Scientist: The target is a DUF1922 domain-containing protein from the TACK group.

Target sequence: MIPLSMKRYVVALCHNCGEPRVVRMPARSFLCFRCGCRNSVSKVKFVGASDDIDEATYIAKRVRLARH

Starting nanobody, numbered sequentially along the chain: EVQLVESGGGLVQPGGSLRLSCAASGFTSSDYDYAWFRQAPGKEREGVSGIDPQTGTIYYADSVKGRFTISSDNAKNTVYLQMNSLRPEDTAVYYCARNDYIYDDDGEPVEKDYWGKGTLVTVSS

Backbone model:
Amino acid sequence: MIPLSMKRYVVALCHNCGEPRVVRMPARSFLCFRCGCRNSVSKVKFVGASDDIDEATYIAKRVRLARH
Amino acid sequence: EVQLVESGGGLVQPGGSLRLSCAASGFTSSDYDYAWFRQAPGKEREGVSGIDPQTGTIYYADSVKGRFTISSDNAKNTVYLQMNSLRPEDTAVYYCARNDYIYDDDGEPVEKDYWGKGTLVTVSS
């Protein structure tokens, strides 16, 4: 389990459509840019975390491409 | 108090262009993101584009990539959607959404999302 409280950015998957999003912590939820569903940070799947925004963005981009 | 006002919708021929604006007023948060969503009759609402200045994230739906451009003017609290090469399939009500990150009285992060009333874009075939 990635310790979310220690990283500035997490890469989370929307519970409804699976679209990855970079979320700046702390946050309780985020709006999915693809489907518009509100996602609880405590309940979603995480696929990466980093203190470096460029690394987090890269992770999200790679995950998006791999899903198709 | 707080408002999102969309403008720029209308009727346009296929191949034409429109520029949507979403002016935000009354907001005090410096930590927010914007998105454009659209909903055609009988279809689910779908994301068109999004911009998160805190993370530098820009999102485009595959169906609009290369044709639509999102931008923001933070000094004017306005987000724009430039829509080029419009197609009949782009016909929908377009909504501006803003998500503000704020904190409650206990210091816990909360967010609030706000939605405009929408602006109709019709691309005639």
């Amino acid at each position: 389990m990635i310790p979310l409280s220690m990283k500035r950015y997490v890469v989370a998957l929307c519970h409804n459509c699976g679209e990855p999003r970079v979320v700046r912590m702390p946050a309780r939820s985020f709006l999915c840019f693809r489907c518009g569903c509100r996602n609880s940070v405590s309940k979603v799947k995480f696929v990466g975390a980093s203190d470096d925004i460029d690394e987090a963005t890269y992770i999200a981009k790679r995950v998006r491409l791999a899903r198709h | 108090e707080v408002q999102l006002v969309e403008s720029g919708g209308g009727l346009v021929q296929p191949g034409g262009s429109l520029r949507l604006s979403c002016a935000a007023s009354g907001f005090t948060s410096s930590d927010y993101d914007y998105a454009w969503f659209r909903q055609a009759p009988g279809k689910e609402r779908e994301g068109v584009s999004g911009i998160d200045p805190q993370t530098g994230t820009i999102y485009y739906a595959d169906s609009v990539k290369g044709r639509f451009t999102i931008s923001s003017d933070n000094a004017k609290n306005t987000v724009y959607l430039q829509m080029n090469s419009l197609r009949p399939e782009d016909t929908a009500v377009y909504y501006c959404a803003r998500n503000d990150y704020i904190y409650d009285d206990d210091g816990e992060p909360v967010e609030k999302d706000y939605w405009g009333k929408g602006t109709l874009v019709t691309v005639s075939s």

All structures and binding effects here are computed, and only experiments could confirm them.

What does D52R+T55Q+T57I+P109Q do to the nanobody?

Colleague: Predicted affinity falls sharply, so the starting design remains the template. Originally, CDR2's Asp52 forms a salt bridge with target Arg21, Thr55 rests against target Tyr9, Val22 and Ile53, and Thr57 makes little contact. CDR3's Pro109 lies against target Ala27 and Arg28. The mutant has no reliable placement. Arg52 might repel target Arg21, but no mutation is isolated.

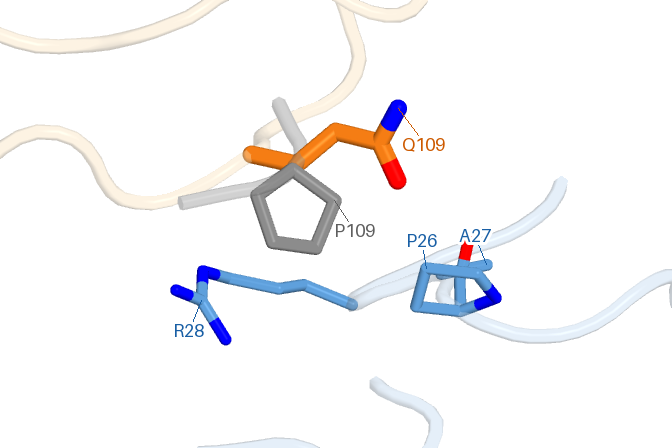
P109Q beside target Pro26, Ala27 and Arg28, with the old side chain gray, the new one orange and target residues blue. The close-ups each come from a single predicted structure, whose polar contacts are dashed; the text follows the consensus of the predictions, so the two can differ.

Scientist: What about D113E, in CDR3?

Colleague: It is predicted to boost binding greatly, and becomes the template. Glu113 keeps Asp113's salt bridge to target Arg38, though it lies less closely against that side chain. Binder Glu111 gains a hydrogen bond to target Ser29's backbone, and binder Thr57 settles against target Phe33. Glutamate's extra reach may preserve the charge pair while letting the loops sit better.

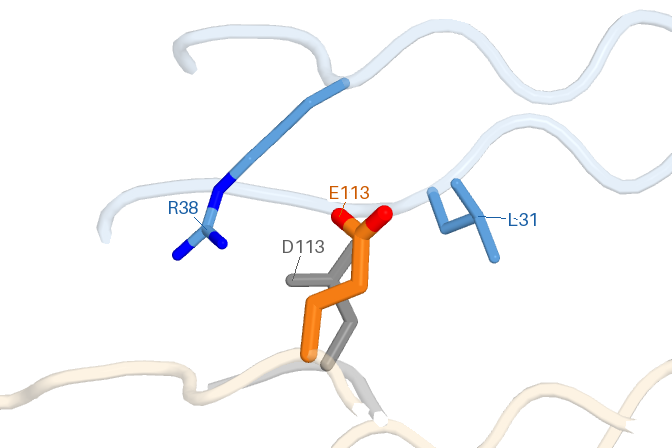
D113E with target Leu31 and Arg38.

Scientist: And A35Y+G50Y?

Colleague: The modelled interface deteriorates badly. Binder Ala35 in CDR1 contacts target Phe33, which Gly50 in CDR2 only grazes. Both tyrosines reach that ring, and Tyr35 hydrogen-bonds to target Arg21 and Leu31. However, the nanobody shifts and its Asp52 loses target Arg21 and Phe33. The added bulk probably crowds the space that holds the ring.

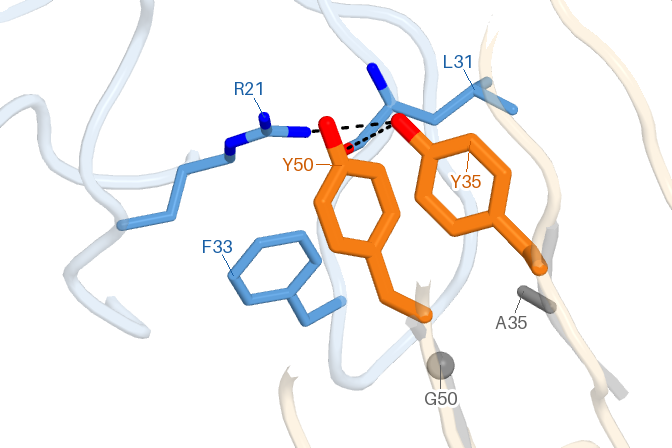
A35Y+G50Y with target Arg21, Leu31 and Phe33.

Scientist: How does N99G+P109W fare, in CDR3?

Colleague: Computed binding goes down steeply. Binder position 99 has no lasting contact before or after. Pro109 fits along target Pro26, Ala27 and Arg28 and hydrogen-bonds through the backbone to Arg28, whereas Trp109 only skims them. Binder Glu111 also loses its bonds to that stretch's backbone. Proline's rigidity may shape the loop, although the glycine could loosen it too.

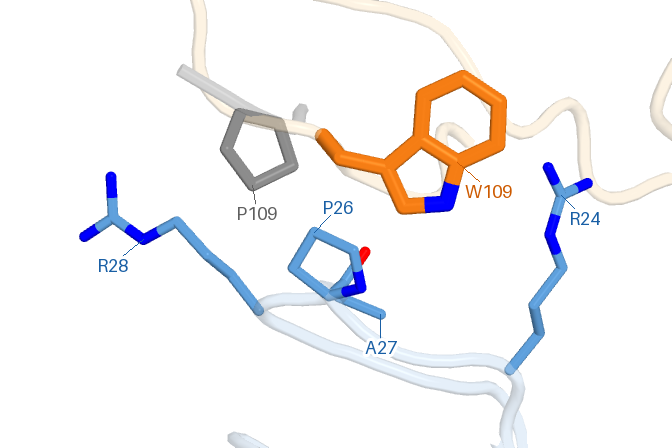
P109W with target Arg24, Pro26, Ala27 and Arg28.

Scientist: What happens with D52T+P109L?

Colleague: The pair is predicted to be very damaging. Threonine cannot reproduce Asp52's salt bridge to target Arg21, and leucine lacks the ring that Pro109 sets against target Pro26 to Arg28. Either could matter, but the mutant's position is too uncertain to show new contacts.

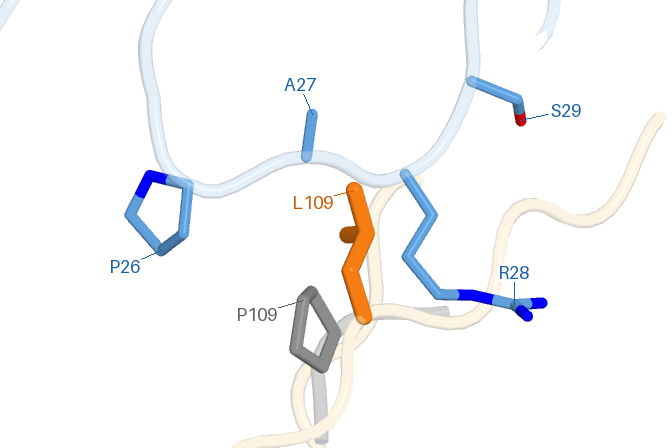
P109L overlaid on the template's pose, with target Pro26, Ala27, Arg28 and Ser29.

Scientist: And V110D, in CDR3?

Colleague: It is predicted to be tolerated, with no real gain, so the template stays. Valine and aspartate both merely brush target Arg28. Opposite charges look attractive on paper, but no salt bridge forms.

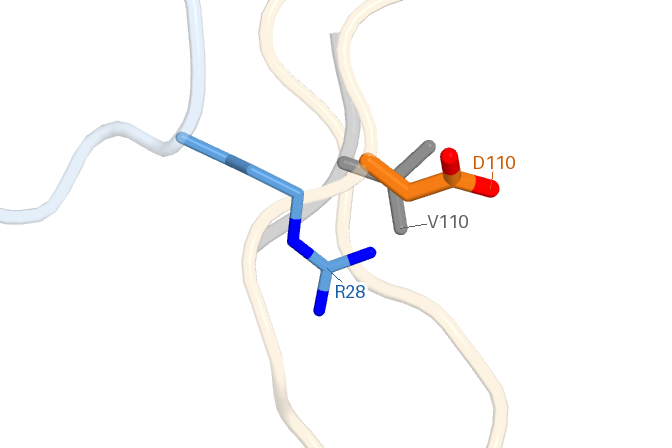
V110D with target Arg28.

Scientist: What does Q54G+T55I do in CDR2?

Colleague: Predicted affinity falls a long way. Gln54 lies against target Arg24 and hydrogen-bonds to it, and glycine gives up nearly all of that. Ile55 keeps Thr55's contacts with target Tyr9 and Arg24 but trades Val22 for Ile53. Binder Asp52 and Thr57 also leave target Phe33, and a new salt bridge from Asp52 to target Arg24 apparently cannot compensate.

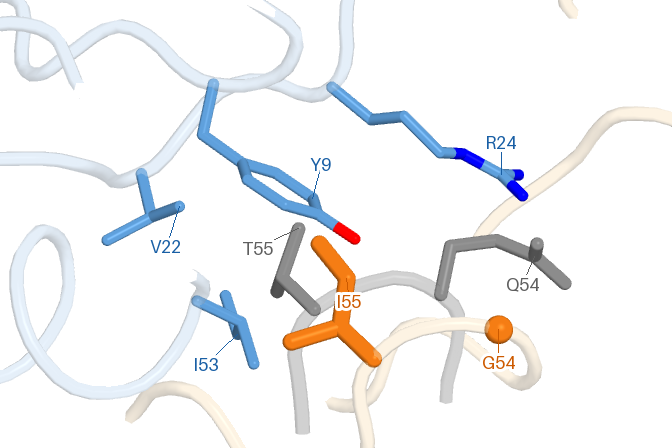
Q54G+T55I with target Tyr9, Val22, Arg24 and Ile53.

Scientist: How about T55S+A97S?

Colleague: These are predicted to diminish binding greatly. Ser55 touches only target Ile53, where threonine meets Tyr9, Val22 and Arg24. CDR3 position 97 stays marginal to target Leu31. Binder Asp52 loses its salt bridge to target Arg21 as well, so threonine's branched shape may help seat CDR2, though the mutations aren't separated.

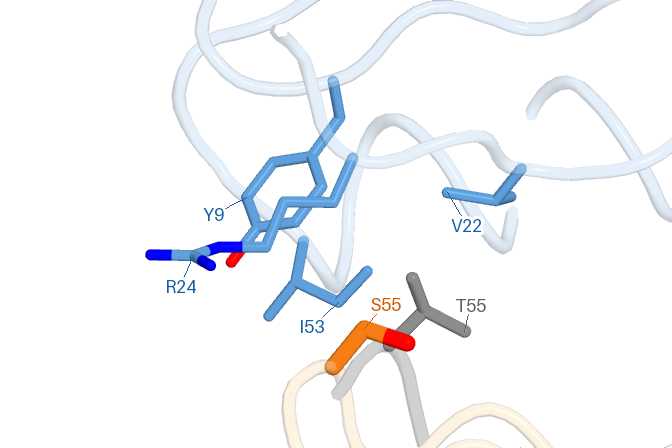
T55S with target Tyr9, Val22, Arg24 and Ile53.

Scientist: And T55M+E111W?

Colleague: The modelled interface deteriorates severely. Met55 exchanges target Val22 for Ile53. In CDR3, Glu111 hydrogen-bonds to the backbone of target Arg28 and Ser29 and to the serine itself, while Trp111 simply leans on Ser29. Losing that polar network plausibly contributes.

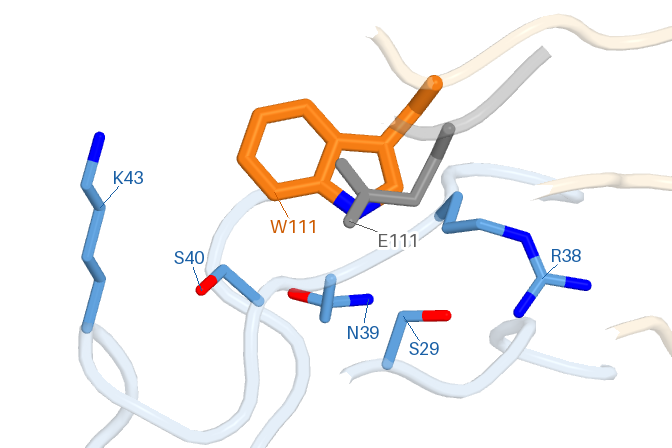
E111W with the old binder overlaid on the new pose, showing target Ser29, Arg38, Asn39, Ser40 and Lys43.

Scientist: What comes of D31E+G50Y+Y101F+Y103F?

Colleague: Computed binding drops heavily, and the nanobody finds no dependable position. In the template, CDR1's Asp31 pairs with target Arg24, and in CDR3 Tyr103 contacts target Pro26 while Tyr101 is peripheral. Three mutations are conservative, making the bulky Tyr50 near target Phe33 a suspect, but an unproven one.

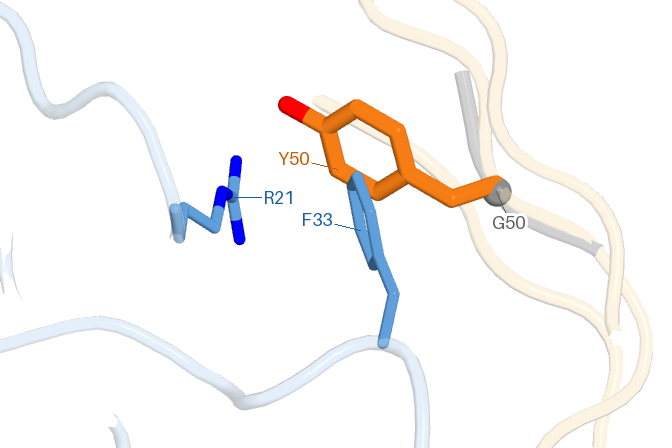
G50Y overlaid on the template's pose, with target Arg21 and Phe33.

Scientist: What about T57A+E111V?

Colleague: Predicted affinity falls drastically, again without a trustworthy arrangement. Alanine offers target Phe33 less surface than Thr57 does, and valine's side chain cannot make Glu111's hydrogen bonds around target Ser29. Both loops may lose their hold.

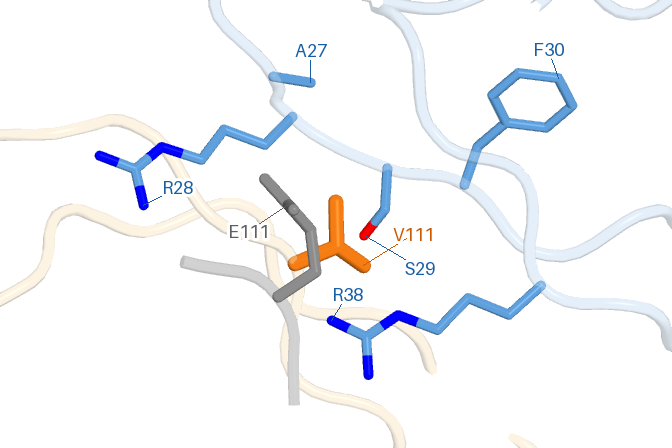
E111V with target Ala27, Arg28, Ser29, Phe30 and Arg38.

Scientist: And Y34W+Y101R?

Colleague: The modelled interface improves, making this the template. CDR1 position 34 hardly meets target Phe33 with either ring. Tyr101 has only glancing contacts, but Arg101 hydrogen-bonds to target Arg24's backbone and rests on Ala27. Binder Tyr103 gains a bond to target Pro26's backbone. Arginine's long side chain can donate to backbone carbonyls even on a positive surface, which may explain the gain, though Trp34 could contribute.

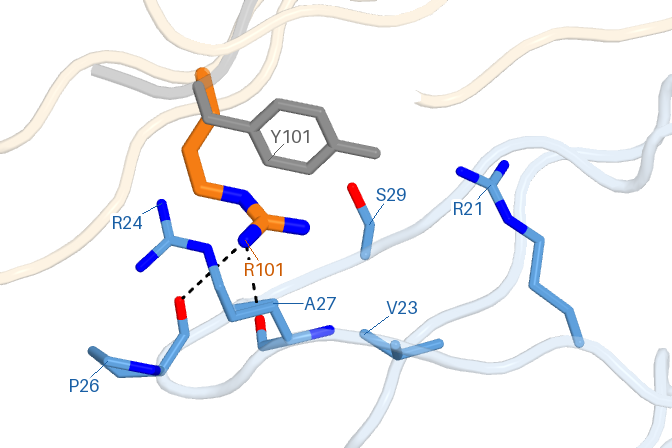
Y101R with target Arg21, Val23, Arg24, Pro26, Ala27 and Ser29.

Scientist: What does N99D do alone?

Colleague: Computed binding is essentially unchanged, and the mutation isn't kept. Asn99's hydrogen bond to target Arg38 becomes a salt bridge. Meanwhile binder Asp52 switches from target Arg21 to Arg24, binder Thr55 loses target Val22, and binder Tyr103 loses its bond to target Pro26. Gains and losses seem to cancel.

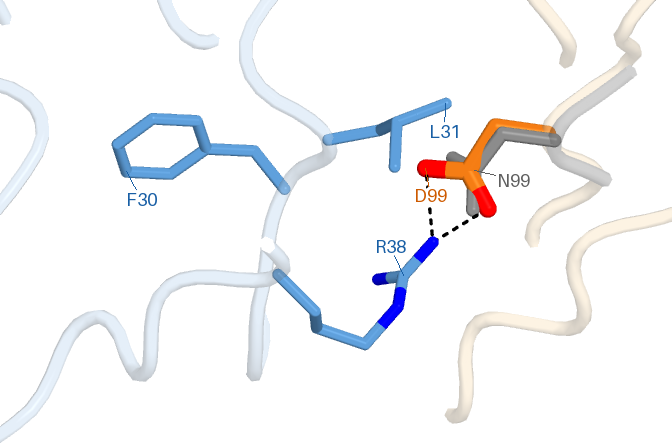
N99D with target Phe30, Leu31 and Arg38.

Scientist: How does P109L+E113S compare?

Colleague: It is predicted to diminish binding. Leu109 retains only target Ala27 from proline's contacts, and binder Tyr103 leaves target Pro26. Ser113 offers target Arg38 a neutral hydrogen bond in place of glutamate's salt bridge. Both the loop's fit and the charge pairing probably suffer.

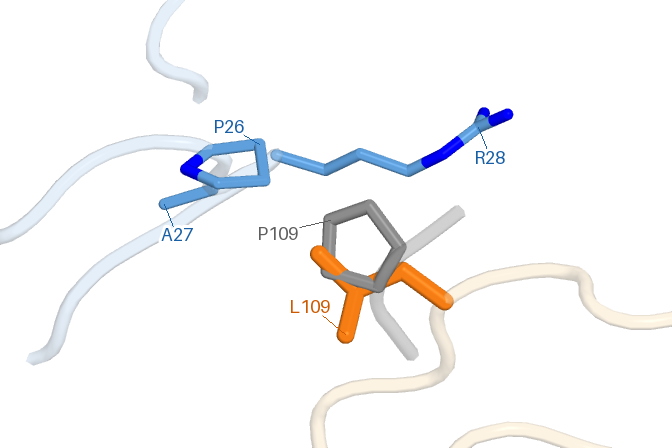
P109L with target Pro26, Ala27 and Arg28.

Scientist: And G50E+E111K?

Colleague: Computed binding plunges, leaving no credible structure to inspect. Glu50 adds bulk and charge where glycine lies near target Phe33. Lys111 replaces the acid bonded to target Arg28 and Ser29 with a positive charge, which an arginine-rich surface may repel.

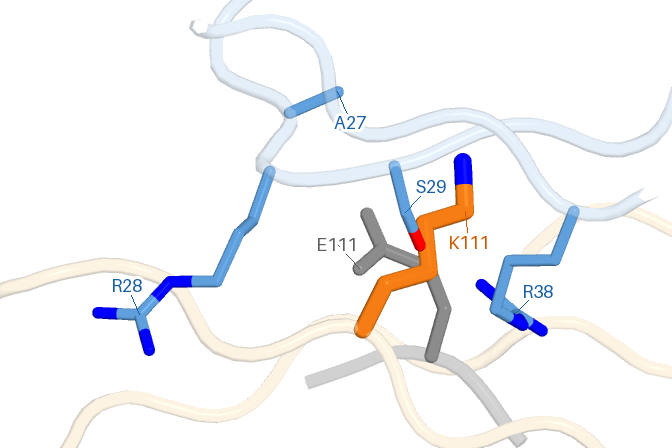
E111K with target Ala27, Arg28, Ser29 and Arg38.

Scientist: What about T57Y+I58L+N99D+D100E?

Colleague: This combination is predicted to be advantageous and becomes the template. Binder Thr57 touches target Phe33, whereas Tyr57 spans target Val22, Phe33 and the target's own Thr57. Binder positions 58 and 100 make no lasting contact before or after. Asp99 again pairs with target Arg38, and binder Asp52 moves to target Arg24. Since N99D alone is neutral, the tyrosine's broad ring is the likeliest contributor, though it isn't isolated.

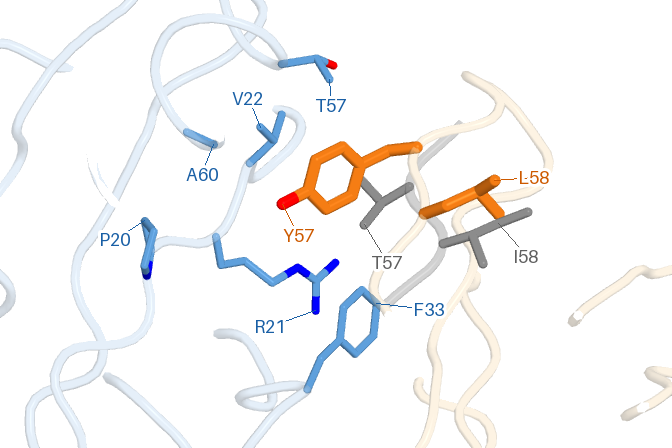
T57Y+I58L with target Pro20, Arg21, Val22, Phe33, Thr57 and Ala60.

Scientist: And T55Y+V110P?

Colleague: Predicted affinity falls. Tyr55 keeps target Ile53 and hydrogen-bonds to target Asp54, but loses Tyr9. Binder Gln54 loses its bond to target Arg24, and binder Tyr57 leaves target Val22 and Phe33, suggesting that the new ring displaces CDR2. Pro110 gives up only a faint contact with target Arg28, but could alter CDR3's shape.

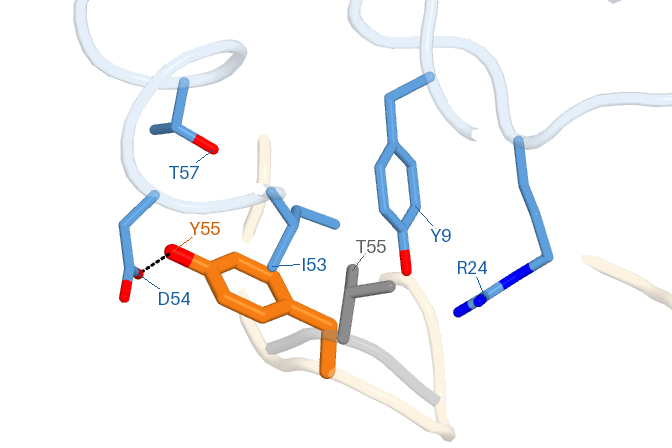
T55Y with target Tyr9, Arg24, Ile53, Asp54 and Thr57.

Scientist: What happens with D31Q+A35G+G50K+Y103E?

Colleague: The modelled interface deteriorates markedly. Gln31 loses aspartate's salt bridge to target Arg24, Gly35 loses most of alanine's contact with target Phe33, and Glu103 gives up a slight touch on target Pro26. Lys50 reaches target Phe33 but brings positive charge close to target Arg21, and binder Tyr57 comes off Phe33. Lost attraction, repulsion and crowding could all contribute.

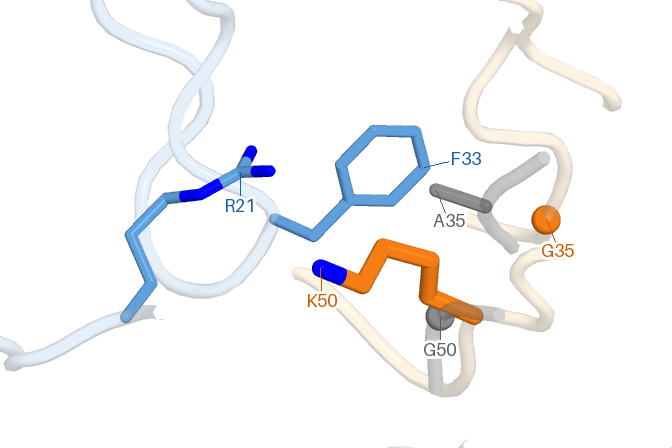
A35G+G50K with target Arg21 and Phe33.

Scientist: And D33L+Q54Y+A97L+E111Y?

Colleague: Computed binding goes down, so the template stays. CDR1's Leu33 still contacts target Phe33 but lacks aspartate's salt bridge to target Arg21. Tyr54 lies against target Arg24 without glutamine's hydrogen bond. Tyr111 keeps the bond to target Arg28's backbone but loses those to Ser29, and binder Arg101 lets go of target Arg24 and Ala27. Leu97 gains contact with target Leu31, yet added hydrophobic surface seems a poor trade for these polar partners.

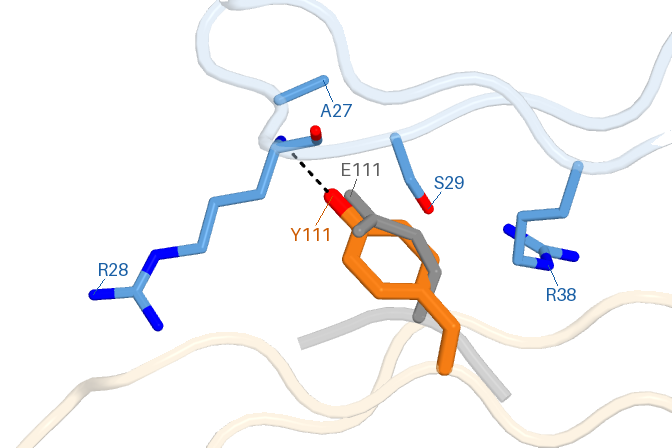
E111Y with target Ala27, Arg28, Ser29 and Arg38.

Scientist: Which design is best overall?

Colleague: The one carrying Y34W+T57Y+I58L+N99D+D100E+Y101R+D113E. Its predicted binding is far stronger than the starting nanobody's, and its interface is modelled with confidence.

Final sequence: EVQLVESGGGLVQPGGSLRLSCAASGFTSSDYDWAWFRQAPGKEREGVSGIDPQTGYLYYADSVKGRFTISSDNAKNTVYLQMNSLRPEDTAVYYCARDERIYDDDGEPVEKEYWGKGTLVTVSS

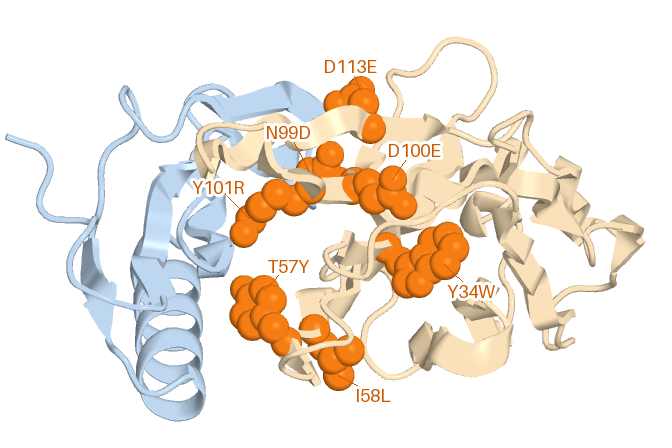
The final complex, with the target pale blue, the binder pale orange and side chains that differ from the start as orange spheres.

Scientist: So what does this target want from a binder?

Colleague: The predictions favor acids facing its arginines: binder Asp31 and Asp52 at target Arg24, Asp33 at Arg21, Asp62 at Arg64, and Glu113 at Arg38. That glutamate is the only gain traced to a single mutation, and a further acid at binder position 99 or 110 adds little alone.

Around target Phe33, they favor small residues at binder positions 35 and 50, with the binder's aromatic Phe37, Tyr57 and Tyr59 alongside. In CDR2, Gln54 suits target Arg24, and compact Thr55 suits target Tyr9 and Ile53. In CDR3, rigid Pro109 and the hydrogen-bonding Arg101 and Glu111 hold the target stretch from Arg24 to Ser29.

The predictions argue against enlarging binder Gly50, replacing Thr55, Pro109 or Glu111, or removing the acids that meet the target's arginines. Those warnings come from combined mutations, so the cost of each one alone remains uncertain.